Interviewer: The target is a histidine phosphatase family protein from a Chloroflexota bacterium: MDLILIRHGQSQYNVDQTGGADAPLTAWGREQARRVGVYCQAQFHLAALYASTYCRARDTAEIINAQLELARVTPVDELREFDDDYGFQMPQFETPLRLLQTPTRIVPADISPQYAAFQTRVQRGLEWILARHASAFESDAQIGIVSHGGTMGTILRTITGNHAFSLDTENTGIHILRWQAQRWHILALNRTEHLECDRWRHENGKDA

The starting binder is a nanobody: EVQLVESGGGLVQAGGSLRLSCVASGITIGNHTMAWYRQPPGNERDWVATIIGSGTRYADSVKGRFTVSRDNAKNTLYLQMNSLEPEDTATYYCWDLRALIWGQGTLVTVSS

Predicted starting complex, target first:
Amino acid sequence: MDLILIRHGQSQYNVDQTGGADAPLTAWGREQARRVGVYCQAQFHLAALYASTYCRARDTAEIINAQLELARVTPVDELREFDDDYGFQMPQFETPLRLLQTPTRIVPADISPQYAAFQTRVQRGLEWILARHASAFESDAQIGIVSHGGTMGTILRTITGNHAFSLDTENTGIHILRWQAQRWHILALNRTEHLECDRWRHENGKDA
Amino acid sequence: EVQLVESGGGLVQAGGSLRLSCVASGITIGNHTMAWYRQPPGNERDWVATIIGSGTRYADSVKGRFTVSRDNAKNTLYLQMNSLEPEDTATYYCWDLRALIWGQGTLVTVSS
């Protein structure tokens, strides 16, 4: 079984840090969602599509589903982004070699109470999805999940059991995780092939 | 040996009620993520309900009619089924996420 994790399209918050916790998609964010929808239709056979209840993720998933025509986009409130970062910082290390020289498993409690609560909520959201697809674990089924950079990074840290890394994800960037042979396989991180036409425009003298 | 054993299935008239039990042995179910599934005759297994801690979610076809609960003292998961319809006819299975195991199933037949 594959999990296809998709970050929401560009939001107003990504552009100018406005729109609050529930910032809407930009016009470009809607076009990114359309492109990733076409890509998903061509590259995957999704059995279901789940989304965070924040409007930028919900709307991205609905635009994707306009291509897929699944019966519904299923809301999962636990997949929302963290509400604030006042007590949340990822671990920092003096050198790139720190964990190689002194291997340490970083658990959510080592970071902050706020991160630990966020991780618990995100894990619960993942468990809701997994429990709905238990009969498909050993199959080729593919499950789509539209969420946020922080949430998707927390999913990856949760399945690895170590909260020592950050994961940078583009708007509509795709991660592919496979449950096979009783373990998770990370097949892809931050795929953006569906944006390549626009990448050409950016590279040929369009503004950064 | 880790086992889940379902019971409480049988023949019931439409509009009736049944309570299914899933007794766990070899594990303590505690706050495990657990689910009920059903397999209608000649069809695939369909998700029915999930419990995570004290939280519950239901398939749309059973929402308002079925209730999942557990009794940790008895190490048992329950499915209370009310207002049963002929479409609820299936073999019902319980499942545990942490153990990745299924029960053997219990047959529910709803007559019109």
């Amino acid at each position: 079984m594959d999990l296809i994790l998709i970050r929401h399209g560009q939001s107003q918050y990504n552009v100018d840090q406005t729109g609050g916790a529930d910032a809407p998609l930009t016009a470009w964010g809607r076009e990114q969602a359309r492109r990733v929808g076409v890509y998903c239709q061509a590259q995957f056979h999704l059995a279901a599509l789940y989304a965070s209840t924040y409007c930028r993720a919900r709307d991205t998933a609905e635009i994707i589903n306009a291509q897929l025509e699944l019966a519904r986009v299923t809301p999962v409130d636990e997949l929302r982004e963290f509400d604030d970062d006042y007590g949340f910082q990822m671990p920092q290390f003096e050198t790139p070699l720190r964990l190689l020289q002194t291997p340490t498993r970083i658990v959510p409690a080592d970071i902050s109470p706020q991160y630990a609560a966020f991780q618990t909520r995100v894990q619960r959201g993942l468990e809701w999805i997994l429990a709905r697809h238990a009969s498909a674990f050993e199959s080729d089924a593919q499950i789509g999940i539209v969420s946020h950079g922080g949430t998707m990074g927390t999913i990856l840290r949760t399945i690895t059991g170590n909260h020592a890394f950050s994961l940078d994800t583009e708007n509509t960037g795709i991660h592919i995780l496979r449950w096979q042979a009783q373990r998770w396989h990370i097949l892809a991180l931050n795929r953006t092939e569906h944006l390549e036409c626009d990448r050409w425009r950016h590279e040929n003298g369009k503004d950064a | 040996e880790v086992q889940l054993v379902e019971s409480g299935g049988g023949l019931v008239q439409a509009g009736g009620s049944l309570r299914l039990s899933c007794v766990a042995s070899g594990i303590t179910i505690g706050n495990h993520t657990m689910a009920w599934y059903r397999q209608p005759p000649g069809n695939e297994r369909d998700w029915v309900a999930t419990i995570i801690g004290s939280g519950t979610r239901y398939a749309d076809s059973v929402k308002g009619r079925f209730t999942v609960s557990r009794d940790n003292a008895k190490n048992t998961l329950y499915l209370q089924m009310n207002s049963l319809e002929p479409e609820d006819t299936a073999t019902y299975y319980c499942w545990d996420l942490r153990a990745l195991i299924w029960g053997q199933g219990t047959l529910v037949t709803v007559s019109s």

Where do they meet?

Designer: Mainly along the target's helical stretch from Arg124 to Phe137. The binder's CDR loops cover it, framework Tyr37 hydrogen-bonds to its backbone, and binder Arg57 and Asp60 form salt bridges with target loop residues Glu78 and Arg72. Numbering is sequential along each chain, not by antibody convention. All structures and outcomes here are computed, with no experimental confirmation.

Interviewer: Binder Thr33 hydrogen-bonds to target Glu127, and Leu97 rests against target Glu127 and Phe137. With T33I+L97M, would binding suffer?

Designer: Yes, predicted binding suffers badly, so the start remains our working design. The mutant has no reliable placement on the target. Isoleucine cannot make threonine's hydrogen bond, a plausible cause, though L97M may contribute.

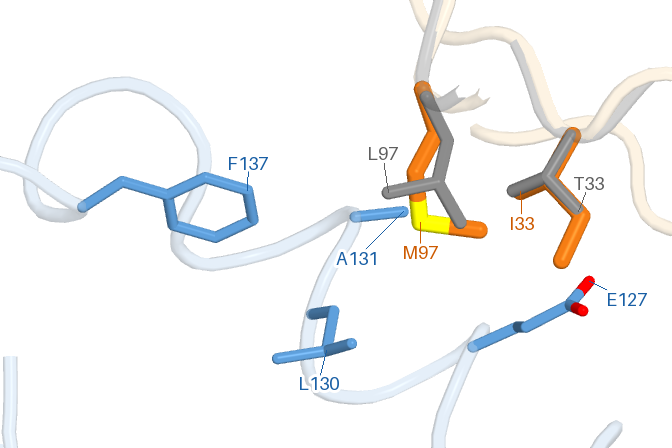
T33I+L97M overlaid on the earlier pose, with old side chains gray, new ones orange and target residues, including Glu127 and Phe137, blue. The close-ups each come from a single predicted structure, whose polar contacts are dashed; only those that persist from model to model count as bonds in the text.

Interviewer: What does T50V+R57L+L97I+L100P do to binding? Binder Thr50 touches target Trp128 and Ala131, Arg57 meets target Glu78 and Trp128, and both leucines touch target Phe137.

Designer: Nothing notable in the prediction, and the working design stays. Val50 keeps threonine's contacts, while Leu57 loses the salt bridge and lies against target Trp128 and Arg132. Ile97 and Pro100 let go of target Phe137, and binder Arg45 gains a backbone hydrogen bond with target Ser135. Gains may offset losses.

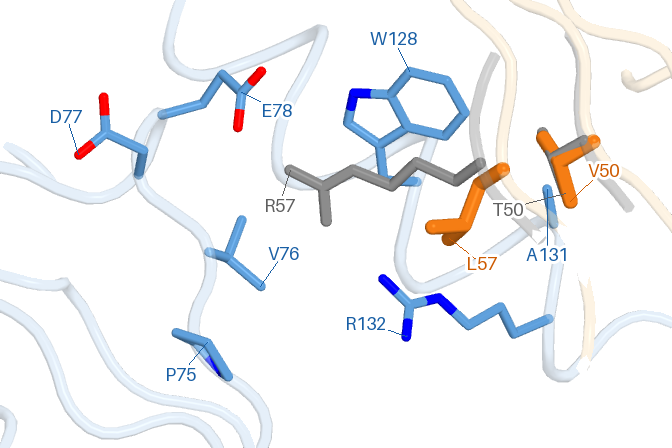
R57L+T50V near target Glu78, Trp128, Ala131 and Arg132.

Interviewer: True or false: T33Y+I51V+G55I+L100V costs binding. Besides the Thr33 and Leu100 contacts, binder Gly55 grazes target Trp128, and Ile51 has no steady partner.

Designer: True, the predicted loss is large, with no dependable complex. A bulky tyrosine may not fit where threonine meets target Glu127, but any of the four could contribute.

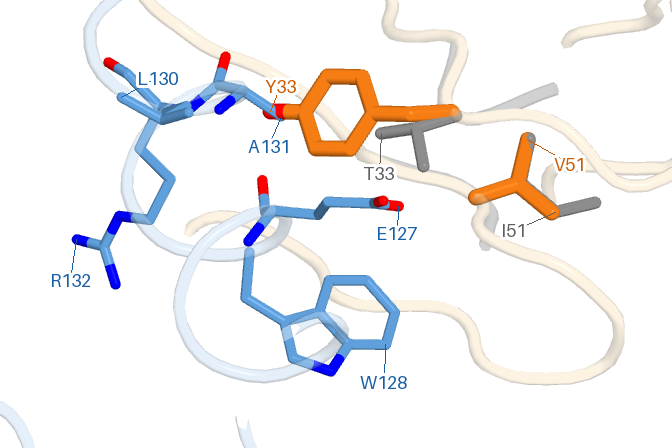
T33Y+I51V overlaid on the earlier pose near target Glu127 and Trp128.

Interviewer: Would binding suffer with I52M+T56V+L97Y+L100F? Binder Ile52 sits against target Arg124, Glu127 and Trp128, Thr56 brushes that tryptophan, and the leucines share target Phe137.

Designer: Yes, severely in the model, which finds no convincing arrangement. Two new aromatic rings might crowd target Phe137, though their effect is not isolated.

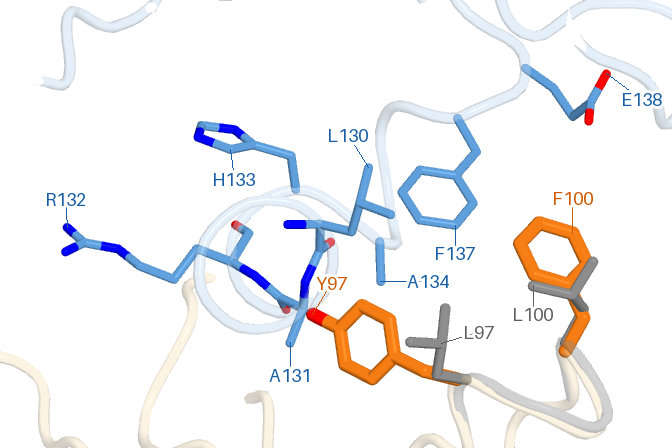
L97Y+L100F overlaid on the earlier pose near target Ala134 and Phe137.

Interviewer: What does I52L+L97V do? Both original residues touch target Glu127, from CDR2 and CDR3 respectively.

Designer: It sharply weakens predicted binding and leaves the contacts uncertain. Both positions stay hydrophobic, so shape probably matters: leucine branches differently from isoleucine, and valine shortens the reach at 97.

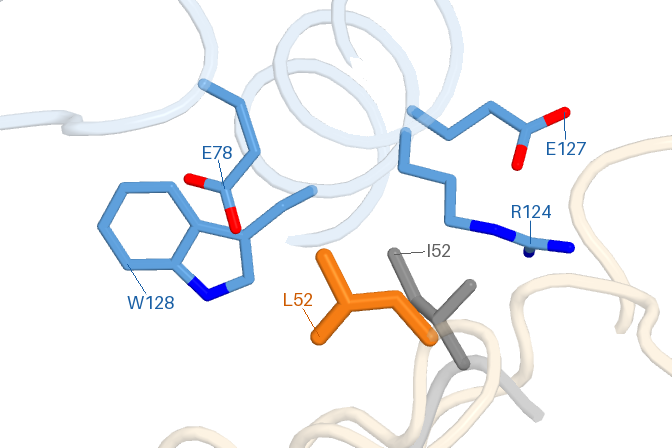
I52L near target Arg124, Glu127 and Trp128.

Interviewer: True or false: I51Y costs binding. This CDR2 isoleucine makes no lasting target contact.

Designer: False; predicted binding improves greatly, and this mutant becomes the working design. Tyr51 makes no lasting contact either, so its contacts don't explain the gain. It might influence how the loop sits.

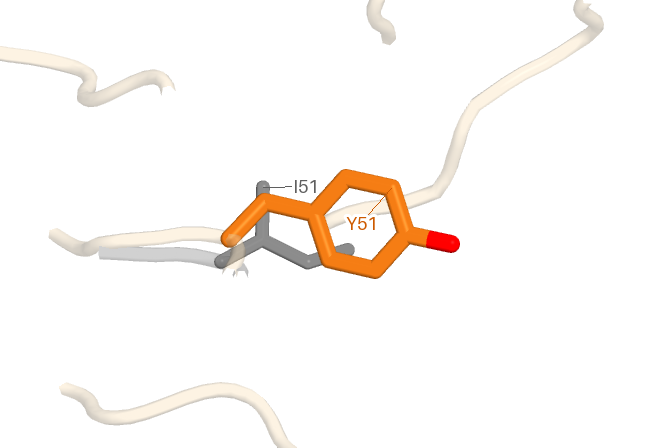
I51Y, with no target residue close enough to draw.

Interviewer: If T33H+A35M+I52L+R57F is added, would binding suffer? Binder Thr33 and Arg57 hold the target's two glutamates, Ala35 skims target Ala131, and Ile52 now touches target Arg124 and Trp128.

Designer: Yes, the computed loss is large, and no clear binding mode emerges. Disturbing two polar contacts could be responsible, as could methionine's bulk at 35.

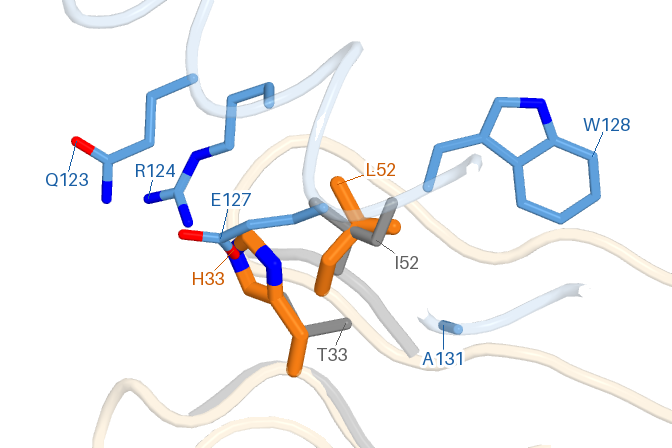
T33H+I52L overlaid on the earlier pose near target Arg124, Glu127 and Trp128.

Interviewer: What does N31D do? Binder Asn31, in CDR1, has no regular partner on the target.

Designer: Predicted binding holds steady, and the substitution is not kept. Asp31 also stays clear of the target, which probably explains why the added charge matters little.

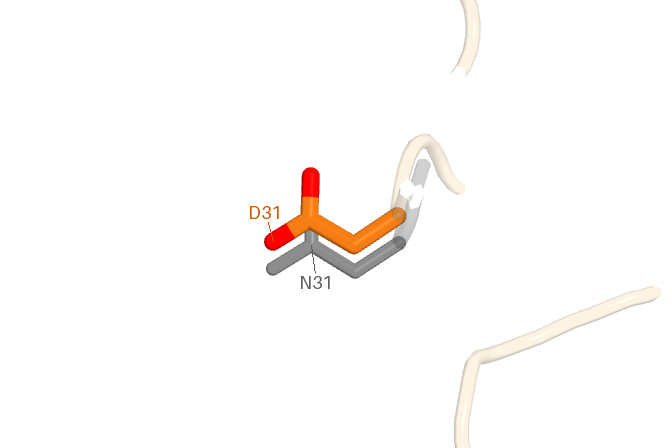
N31D, with no target residue within drawing range.

Interviewer: True or false: T33A, at the threonine bonded to target Glu127, costs binding.

Designer: True, modelled binding falls steeply, with no trustworthy placement. This mutant isolates position 33. Alanine is too small to crowd anything, so the likely cause is losing threonine's hydrogen-bonding hydroxyl and its close packing.

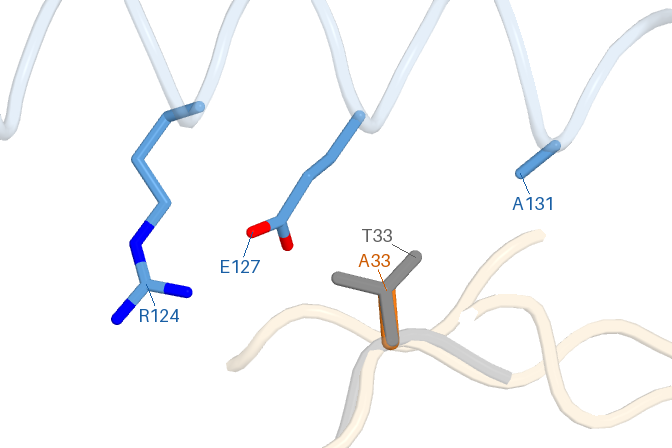
T33A overlaid on the earlier pose near target Arg124, Glu127 and Ala131.

Interviewer: Would A35Y+T50S+G53I+R57Y hurt binding? Binder Ala35 and Thr50 lie by target Ala131, Thr50 and Arg57 touch target Trp128, and Gly53 has no steady contact.

Designer: Yes, heavily by prediction, and the complex is unresolved. Tyrosine at 35 may be too large beside the helix, and the salt bridge at 57 is no longer possible, but the causes can't be separated.

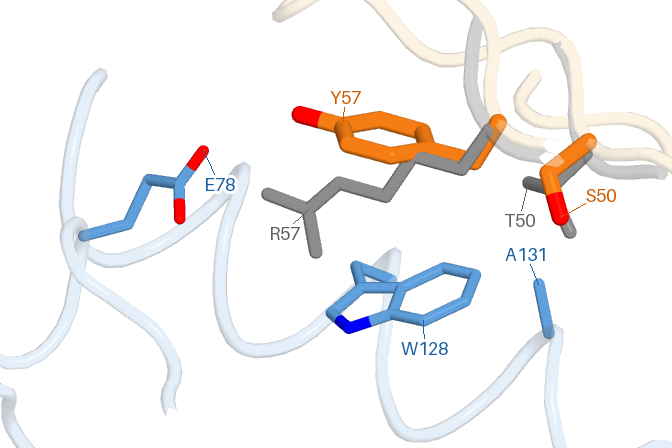
R57Y+T50S overlaid on the earlier pose near target Glu78, Trp128 and Ala131.

Interviewer: What does A35Y+G53E do, at that same lightly touching alanine and noncontacting glycine?

Designer: It greatly weakens expected binding, again without a reliable pose. Every mutant enlarging Ala35 fares badly, suggesting little room by target Ala131. However, both Tyr35 mutants also replace Gly53, whose flexibility the loop may need.

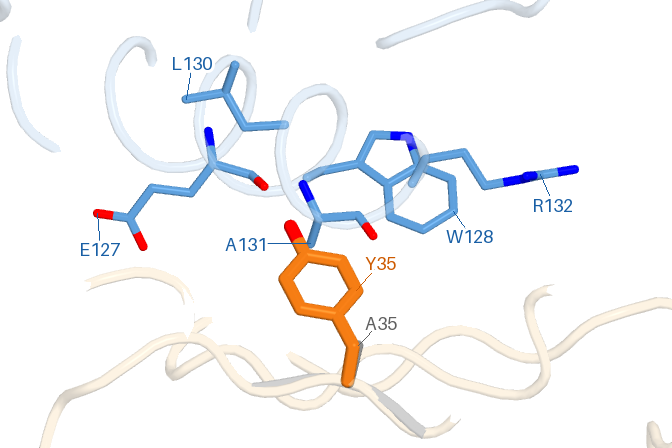
A35Y overlaid on the earlier pose near target Trp128, Ala131 and Arg132.

Interviewer: True or false: N31D+I52L costs binding. Binder Asn31 is off the interface, while Ile52 touches target Arg124 and Trp128.

Designer: False; predicted binding improves, and both join Tyr51 in the working design. Asp31 has no steady contact and Leu52 keeps only target Arg124, so contacts don't explain it. Since N31D alone is neutral, leucine probably helps, alone or with Asp31. That casts suspicion on valine in I52L+L97V, although that mutant also lacks Asp31 and Tyr51.

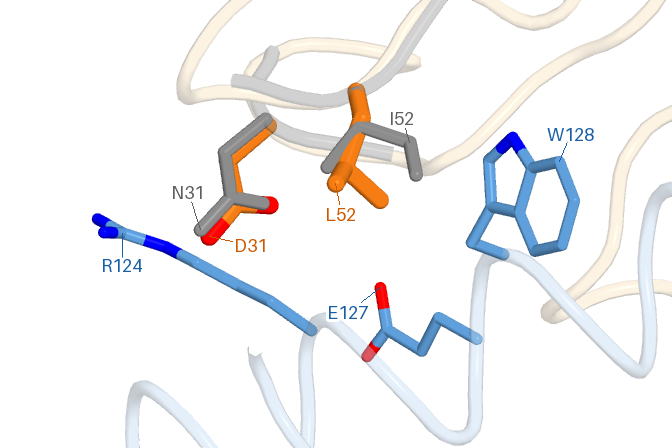
N31D+I52L with target Arg124, Glu127 and Trp128.

Interviewer: With L52D+R57H, would binding suffer? Binder Leu52 leans on target Arg124, and Arg57 pairs with target Glu78 while touching Trp128.

Designer: Yes, predicted binding drops far, with no credible docking. Aspartate might seem suited to target Arg124, but the target's Glu78 and Glu127 are also nearby. Adding negative charge while removing arginine's positive charge may cause repulsion, besides sacrificing hydrophobic packing.

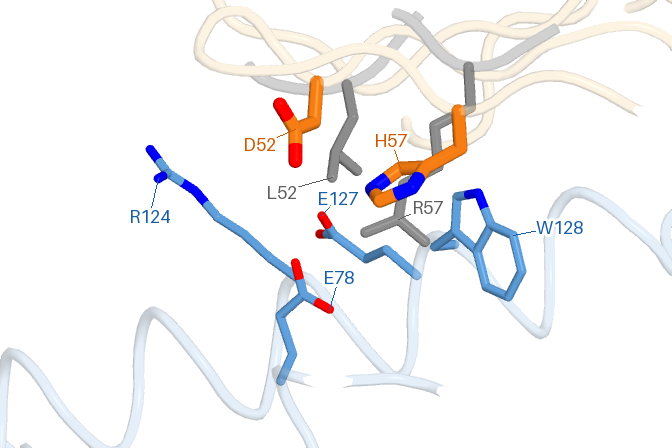
L52D+R57H near target Glu78, Arg124, Glu127 and Trp128.

Interviewer: What does T33N+S54Y do? Binder Thr33 bonds to target Glu127, and Ser54 just reaches target Arg124.

Designer: It weakens computed binding drastically, leaving no dependable contacts to inspect. Asparagine can donate hydrogen bonds, but perhaps not with threonine's geometry. Tyr54 could also interfere.

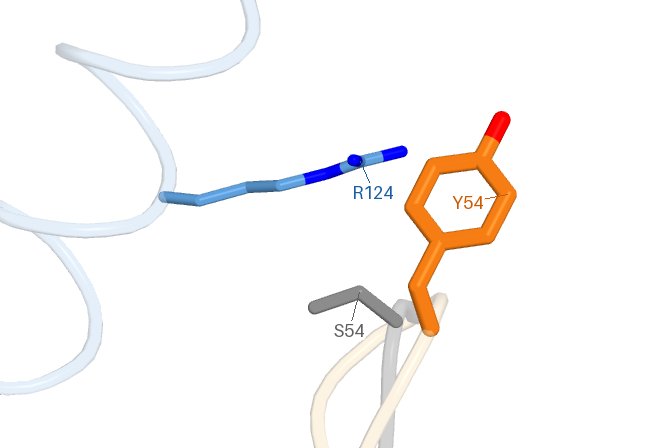
S54Y overlaid on the earlier pose beside target Arg124.

Interviewer: True or false: Y51I+S54D+R98A+L100N costs binding. Binder Tyr51 and Arg98 lack steady contacts, Ser54 grazes target Arg124, and Leu100 now touches target Phe137 and Trp179.

Designer: False; it gains predicted binding and becomes the working design. Asn100 keeps only target Phe137, and the other three make no steady contact. Elsewhere, binder Asp60 regains its salt bridge with target Arg72, binder Tyr37 and Trp102 pick up target Ser135, and Leu97 loses target Leu130. A small shift in seating may explain the gain, but no single substitution earns the credit. Tyr51 evidently isn't required in this combination.

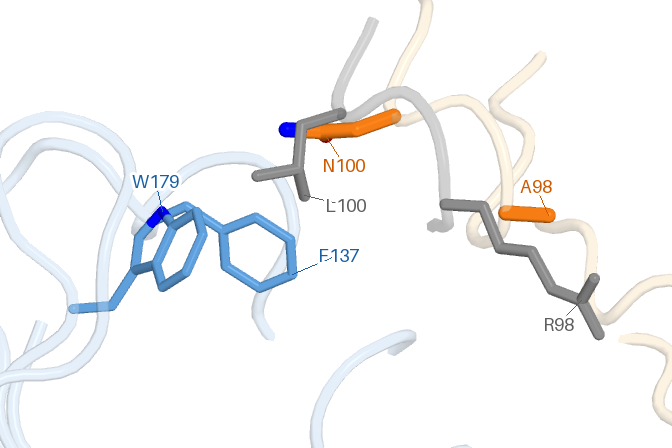
L100N+R98A with target Phe137 and Trp179.

Interviewer: Which design comes out best overall?

Designer: That one, which is the start plus N31D+I52L+S54D+R98A+L100N. It is predicted to bind far better than the start, with a confidently modelled interface: EVQLVESGGGLVQAGGSLRLSCVASGITIGDHTMAWYRQPPGNERDWVATILGDGTRYADSVKGRFTVSRDNAKNTLYLQMNSLEPEDTATYYCWDLAANIWGQGTLVTVSS

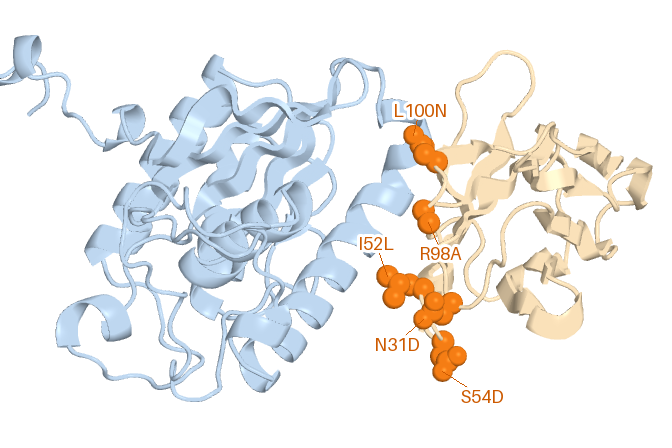
The whole final complex, with the target pale blue, the binder pale orange and side chains that differ from the start as orange spheres.

Interviewer: What does this target want from a binder?

Designer: The predictions favor threonine at 33, hydrogen-bonded to target Glu127. Every mutant replacing it fares much worse, though only alanine is tested alone. They also favor aliphatic side chains at 52 and 97, leucine in the best design, against the target's Arg124, Glu127 and Trp128 patch, and a compact threonine or valine at 50.

The binder's aromatic Tyr37, Trp47, Trp95 and Trp102 cover the target from Ala131 to Phe137, although no mutant tests them. Binder Arg57 and Asp60 supply complementary charges, with the Arg57 salt bridge dispensable in one combination. Position 100 can meet target Phe137 with either leucine or asparagine.

On the weaker evidence of combined substitutions, the predictions disfavor bulk at 35, replacing Gly53, aromatic rings at both 97 and 100, and an acid at 52 together with loss of Arg57.